Researcher: This site on a bacterial UPF0033 domain-containing protein sets a polar strand edge beside a greasy helical face. How does a minibinder satisfy the backbone's hydrogen bonds while covering the nonpolar side chains?

The target: MVKPGSFKLEDRSYCVDLRGWMCPYPKYMLDPIFEKLPAGGGQVTILVDCPSASTDVPDAARKKGYAVRDVSWINDGEWQIVIDY

The starting binder: SIFLRLRFAQDSNGNYYIVMYVTFTGNDDDSLEIYVDSNGNISVYASKNLSEEDKEKLLKILEEDSFIYDLALEALKIYKKHQ

Folding the sequences together gives this model.
């Protein structure tokens, strides 16, 4: 039985993994990511391994008017940014 | 969550292309692999460990949501722009 608002987020929640990219390429992807996100809202997680990107990603999200739910360190030099759009 | 991991790559002729791994687990070995060549042509392959059930689910998501293809194409544009 499926109710409105109770569907599994795993089918519609994206995690965009930009780890392993040469700096500054992750920064250049931020506007395209936020511009292309599906209509109707949701949650996107962005993974980065560049310290400057750990602030650049929240900043870009906030400029779009999106809520930054979480900014966390997840491993040696790796960051997870959770954004509600 | 649907994990999307992008890689910049070059073929044996030195042409740039994008590989995107689309997976439920974050593991490239159980993903759909999306290749975007330098002309924007798209090819999709299933990795060796991707179950038939997950393959069908991921293919349906690709059909229903343009975000994944759009992101792969934007990544190619950025890669070419900054060469």
């Amino acid at each position: 039985m499926v109710k409105p608002g109770s569907f599994k987020l795993e089918d519609r929640s994206y995690c965009v993994d930009l780890r392993g990219w040469m700096c500054p390429y992750p920064k250049y992807m931020l506007d395209p990511i936020f511009e292309k996100l599906p209509a109707g809202g949701g949650q996107v997680t962005i993974l980065v391994d560049c310290p400057s990107a750990s602030t650049d990603v929240p900043d870009a999200a906030r400029k779009k008017g999106y809520a930054v739910r979480d900014v966390s360190w997840i491993n040696d030099g790796e960051w997870q940014i959770v954004i509600d759009y | 969550s649907i994990f999307l991991r992008l890689r910049f790559a070059q073929d044996s002729n030195g042409n740039y292309y994008i590989v995107m791994y689309v997976t439920f687990t974050g593991n490239d070995d159980d993903s759909l692999e999306i290749y975007v060549d330098s002309n924007g042509n798209i090819s999709v392959y299933a990795s060796k460990n991707l179950s038939e059930e997950d393959k069908e689910k991921l293919l349906k998501i690709l059909e229903e949501d343009s975000f994944i293809y759009d992101l792969a194409l934007e990544a190619l544009k950025i890669y070419k722009k900054h060469q």

Modeller: Its first strand pairs with target Ser13, Cys15 and Asp17, while its second helix covers target Met29, Ile33 and their neighbours. All structures and binding effects here come from computing and scoring modelled interfaces, not from measurement. Each candidate is compared with the parent, the best design so far, and swaps always name binder residues.

Researcher: Take Phe3Ile, Phe24His, Leu71Phe and Ile78Phe. On the target, Phe3 touches Cys15, Leu71 touches Val16, Met29 and Ile33, and Ile78 meets Tyr28 and Met29. Phe24 has no steady partner.

Modeller: Predicted affinity falls sharply, and no reliable pose emerges. Two added rings may crowd the helical interface, though no swap is isolated.

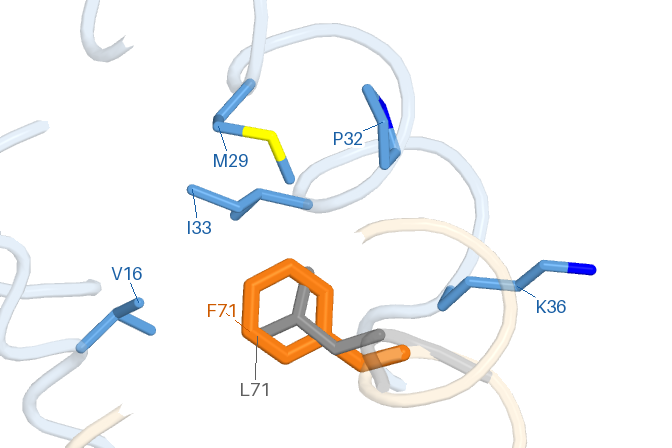
Leu71Phe near target Val16, Met29 and Ile33, with the old side chain gray, the new orange and the target blue. The close-ups each come from a single predicted structure, whose polar contacts are dashed; the description keeps to bonds found in a majority of the models.

Researcher: What about Phe3Met, Leu6Lys, Ile61Val and Glu74Gln? Besides Phe3's contact, Leu6 meets target Trp21, Ile61 grazes target Tyr14, and Glu74 touches target Pro32 and Lys36.

Modeller: This candidate is predicted to bind more weakly. Met3 keeps target Cys15 and Val61 reaches target Arg12 and Tyr14. However, Lys6 lacks the backbone hydrogen bond to target Trp21 and Gln74 leaves target Lys36, either of which could contribute.

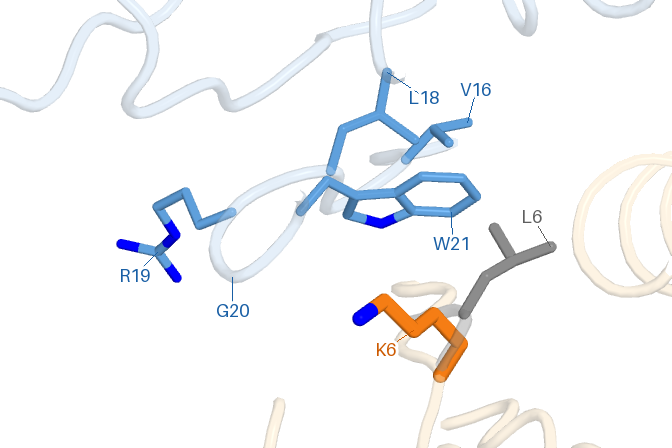
Leu6Lys beside target Leu18 and Trp21.

Researcher: And Ile2Ser with Phe8Leu? Ile2 pairs with the target strand and covers its Tyr14, while Phe8 rests on target Trp21.

Modeller: It is far inferior by the score, with no dependable pose. Serine offers little nonpolar surface and favors strands less than isoleucine, which might loosen the pairing.

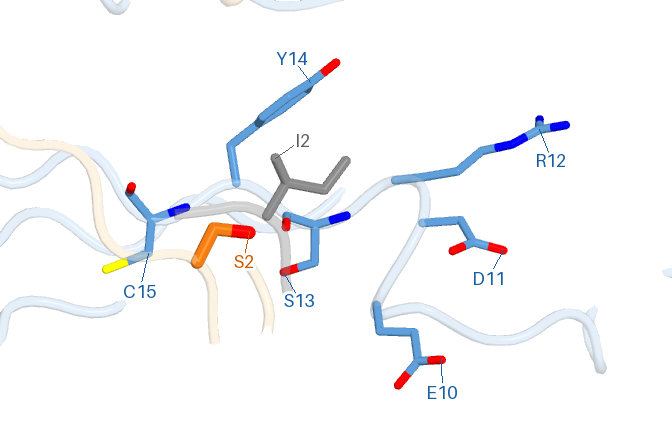
Ile2Ser overlaid on the parent's pose, near target Ser13, Tyr14 and Cys15.

Researcher: Consider Ile2Arg, Asp65Trp, Phe67Trp and Asp70Gln. Like Ile2, Asp65 contacts target Tyr14, here by a hydrogen bond. Phe67 sits among target Tyr14, Val16, Ile33, Lys36, Leu37 and Pro38, and Asp70 touches that lysine.

Modeller: Predicted binding is much worse, and the placement is uncertain. Tryptophan may be too large for such an enclosed spot, but the other swaps could matter equally.

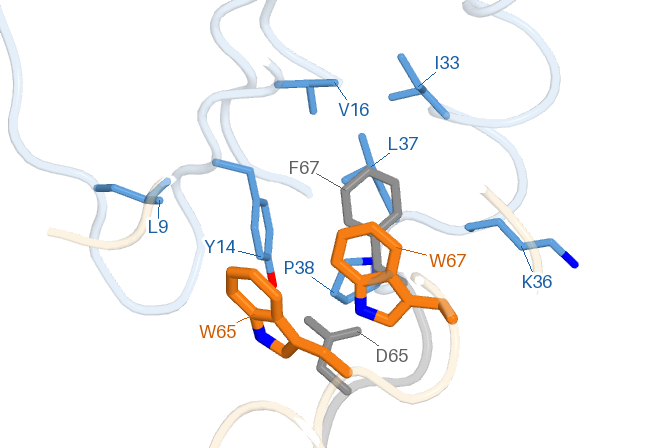
Phe67Trp and Asp65Trp near target Tyr14, Ile33 and Pro38.

Researcher: How about Ile68Arg and Leu71Ile? Ile68 lies against target Tyr14, and Leu71 spans target Val16, Met29 and Ile33.

Modeller: Predicted affinity drops steeply. Arg68 finds no steady partner, and Ile71 keeps only target Ile33. A new charge and a shifted branch point probably spoil the nonpolar fit.

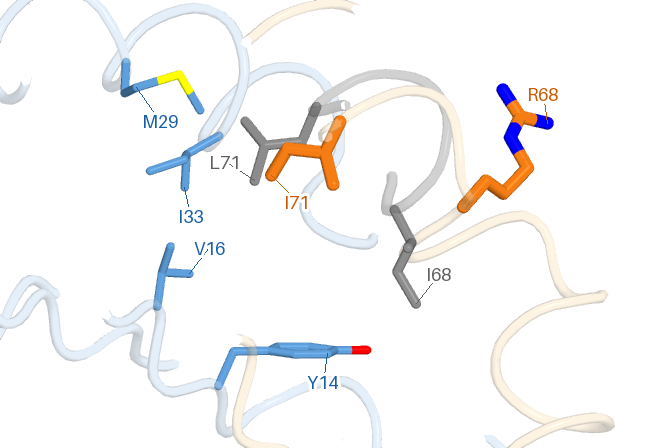
Leu71Ile and Ile68Arg near target Tyr14, Val16, Met29 and Ile33.

Researcher: Now Phe24Leu, Ile68Leu, Asp70His and His82Glu. Phe24 lacks a partner, Ile68 and Asp70 touch target Tyr14 and Lys36 respectively, and His82 meets target Tyr25 and Tyr28.

Modeller: The candidate is predicted to bind far more weakly. Leu68 and His70 keep those partners, but Glu82 loses target Tyr28 and a backbone hydrogen bond to target Tyr25. Histidine's ring may suit these tyrosines better.

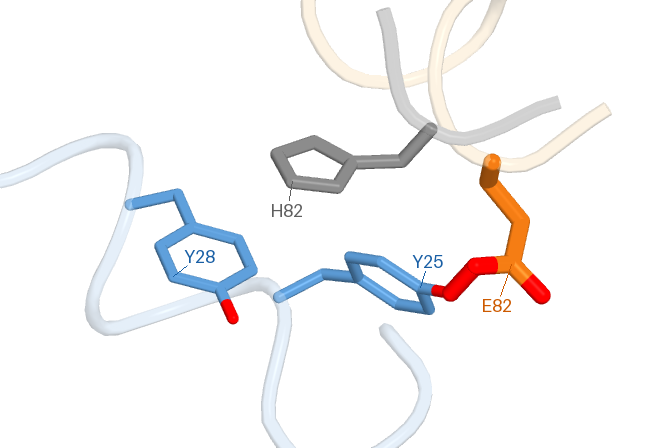
His82Glu beside target Tyr25 and Tyr28.

Researcher: What of Phe8Leu with Asp65Leu? Phe8 touches target Trp21, and Asp65 meets target Tyr14 and Pro38.

Modeller: By the score, it is inferior. Leu8 loses its contact, Leu65 turns to target Phe7, and binder Phe67 slips off target Val16 and Ile33. That looser helix packing may be the cost.

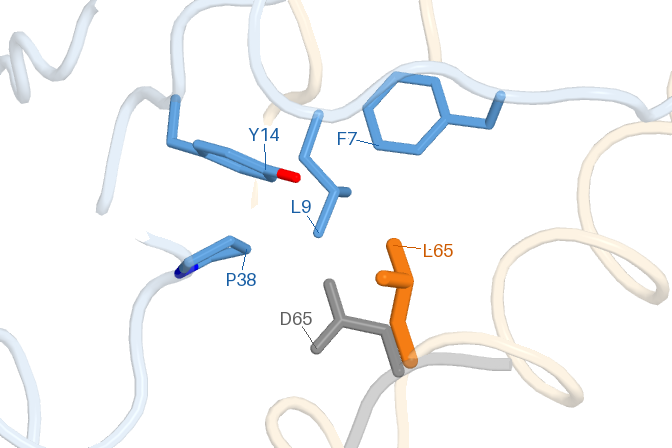
Asp65Leu near target Phe7, Tyr14 and Pro38.

Researcher: Take Ile2Leu, Phe3Trp, Asp28Tyr and Ile78Val. Ile2 and Phe3 line the target strand, Asp28 has no steady partner, and Ile78 touches target Tyr28 and Met29.

Modeller: Predicted affinity rises, making this the parent. Leu2 and Val78 keep the old contacts, Trp3 extends from target Cys15 to Leu47, and the binder's new Tyr28 hydrogen-bonds to target Asp17. Binder Leu6 also pairs with that aspartate's backbone. Broader strand contact plausibly helps, though no single swap can be credited.

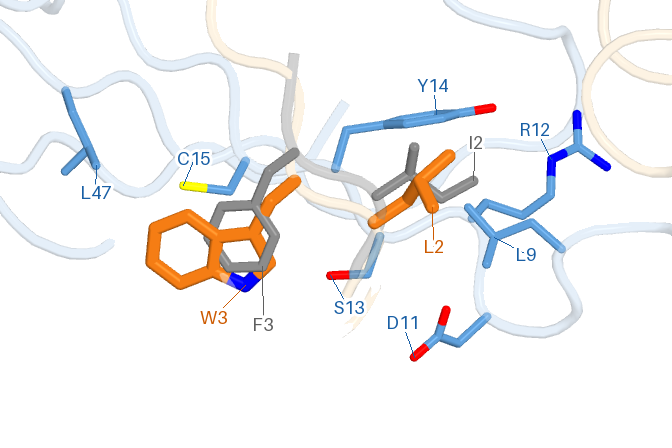
Ile2Leu and Phe3Trp near target Tyr14, Cys15 and Leu47.

Researcher: And Leu2Lys, Arg5Gln, Leu6Gln and Leu71Lys? Arg5 touches target Asp17, while the leucines cover target residues including Tyr14, Trp21 and Ile33 respectively.

Modeller: Binding is predicted to be far worse, and no convincing pose forms. Burying polar groups against greasy surfaces likely costs too much lost hydration.

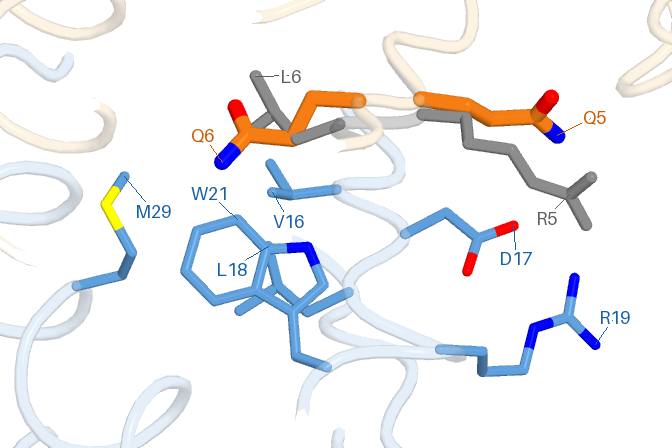
Leu6Gln and Arg5Gln overlaid on the parent's pose, near target Asp17, Leu18 and Trp21.

Researcher: What does Ile61Lys do alone? Ile61 only brushes target Phe7.

Modeller: Predicted affinity holds about level, so the parent stays. Lys61 hydrogen-bonds to the backbone of target Asp11, while binder Trp3 loses target Leu47. The changes may offset each other.

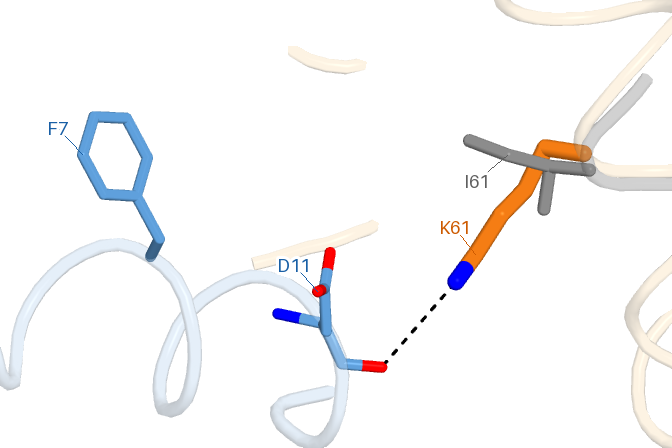
Ile61Lys near target Phe7 and Asp11.

Researcher: And Glu74Val, where the glutamate touches target Pro32 and Lys36?

Modeller: The score is essentially unchanged. Val74 keeps both and adds target Met29, but binder Leu71 loses that methionine and binder Tyr28 loses its hydrogen bond. An acid seems dispensable here.

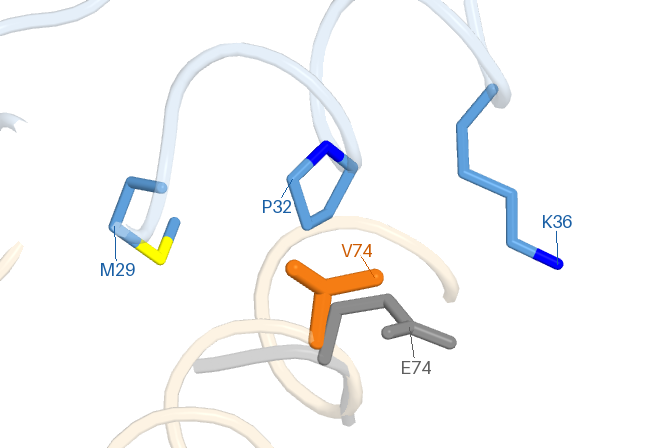
Glu74Val near target Met29, Pro32 and Lys36.

Researcher: Does Phe8Gln matter? It replaces the ring against target Trp21.

Modeller: It is predicted to bind about as tightly. Gln8 still lies on the tryptophan, suggesting that a ring is optional. Binder Asp65 also loses its hydrogen bond to target Tyr14, so that bond alone seems not to be decisive.

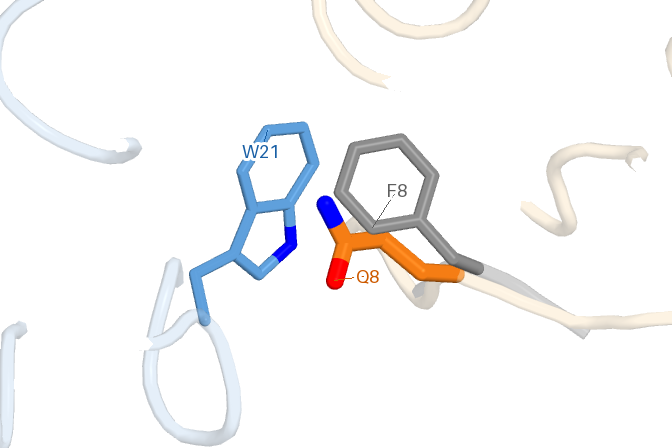
Phe8Gln beside target Trp21.

Researcher: Consider Leu4Asp and Asp65Met. Leu4's backbone pairs with target Cys15 and Asp17, and Asp65 contacts target Tyr14.

Modeller: Predicted affinity falls a long way. Asp4 keeps the pairing and hydrogen-bonds to target Tyr14, while Met65 moves to target Phe7 and Leu9. Burying an acid near target Val16 may be costly, or methionine may suit the binder's loop poorly.

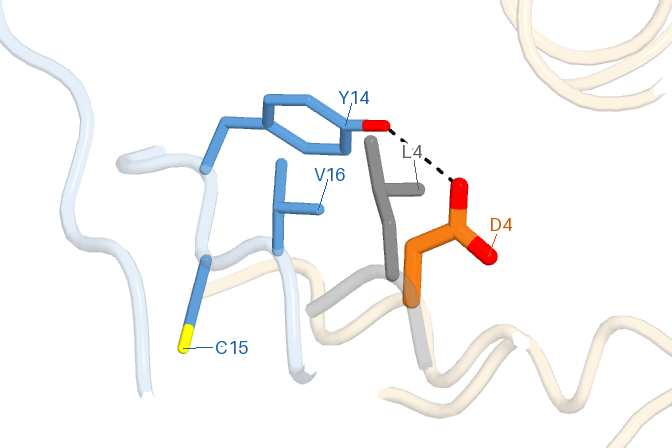
Leu4Asp near target Tyr14, Cys15 and Val16.

Researcher: What about Glu53Arg and Leu62Val, in the binder's first helix? Neither old residue steadily touches the target.

Modeller: The pair is superior by the score and joins the parent. Neither new residue has a steady partner either, so the contacts leave the gain unexplained.

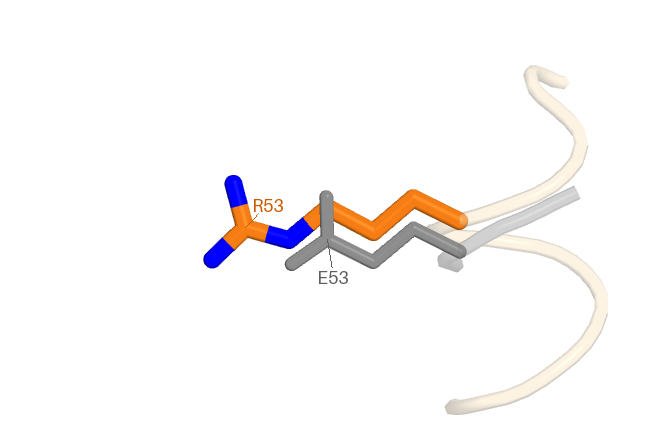
Glu53Arg, with no target residue near enough to draw.

Researcher: And Phe8Leu with Phe24Ile? Phe8 rests on target Trp21, and Phe24 has no regular contact.

Modeller: Predicted binding is much the same, and the parent stands. Neither replacement holds a target contact. This suggests that the earlier setbacks involving Phe8Leu owe more to the accompanying swaps, although the parent differs now.

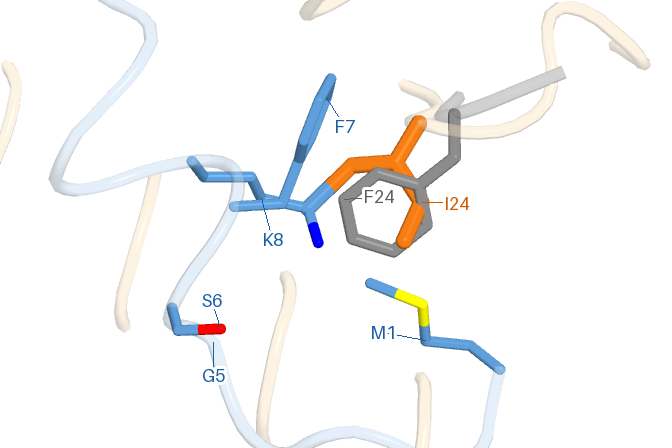
Phe24Ile near target Gly5, Ser6 and Phe7.

Researcher: How does Phe8Arg fare, again replacing the ring on target Trp21?

Modeller: It is predicted to bind more tightly and is carried forward. Arg8 keeps the tryptophan contact and hydrogen-bonds to the backbone of target Gly20 and Trp21. Its long chain and hydrogen-donating tip probably achieve together what phenylalanine, leucine and glutamine do not.

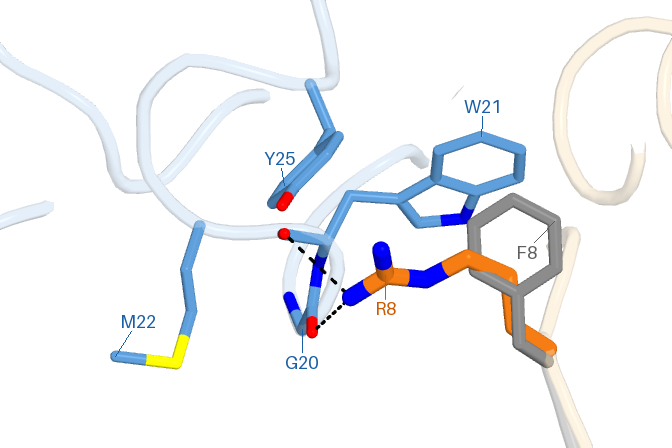
Phe8Arg near target Gly20, Trp21 and Met22.

Researcher: What of Arg7Ile and Tyr28Asn? Arg7 skims target Trp21, and binder Tyr28 hydrogen-bonds to target Asp17.

Modeller: Predicted affinity hardly moves, so neither is kept. Ile7 still skims the tryptophan and Asn28 loses the bond. Binder Arg5 forms a salt bridge with target Asp17, perhaps compensating, though it also nears the like charge of target Arg19.

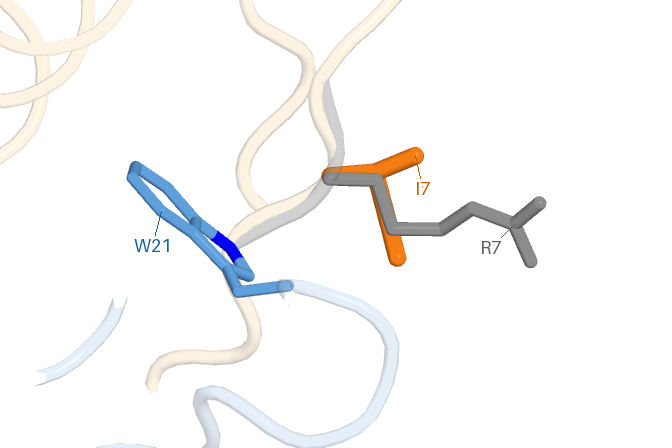
Arg7Ile beside target Trp21.

Researcher: Which design comes out best overall?

Modeller: The one carrying Ile2Leu, Phe3Trp, Phe8Arg, Asp28Tyr, Glu53Arg, Leu62Val and Ile78Val. It is predicted to bind far better than the start, with a confidently modelled interface.

Its sequence: SLWLRLRRAQDSNGNYYIVMYVTFTGNYDDSLEIYVDSNGNISVYASKNLSERDKEKLLKIVEEDSFIYDLALEALKVYKKHQ

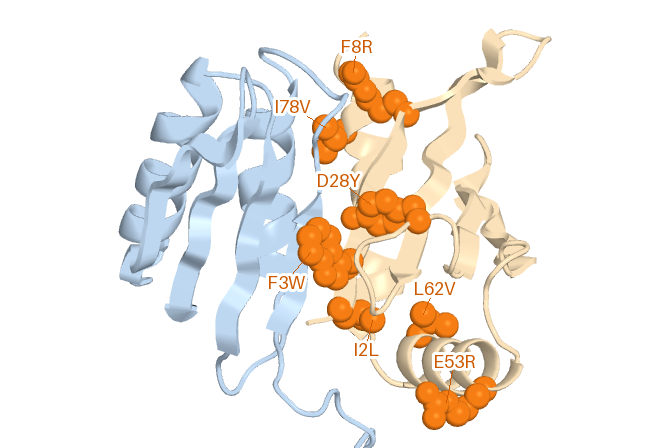
The final complex, with the target pale blue, the binder pale orange and side chains that differ from the start as orange spheres.

Researcher: So what does this target want from a binder?

Modeller: The predictions favor a strand paired with target Ser13, Cys15 and Asp17, bearing nonpolar side chains at binder positions 2, 4 and 6, with tryptophan at 3 reaching target Leu47. The clearest single gain is arginine at binder position 8, which meets both the ring and the backbone of target Trp21.

On the binder's second helix, they favor Phe67, Ile68 and Leu71 over the patch around target Tyr14, Val16 and Ile33, a compact nonpolar residue at 78, and His82 against target Tyr25 and Tyr28. Binder positions 61 and 74 appear tolerant.

They disfavor polar replacements for the nonpolar strand residues, extra bulk or charge in the helical patch, and nonpolar replacements for binder Asp65. These cautions rest on combined swaps, so they apply to patterns more firmly than to any one residue.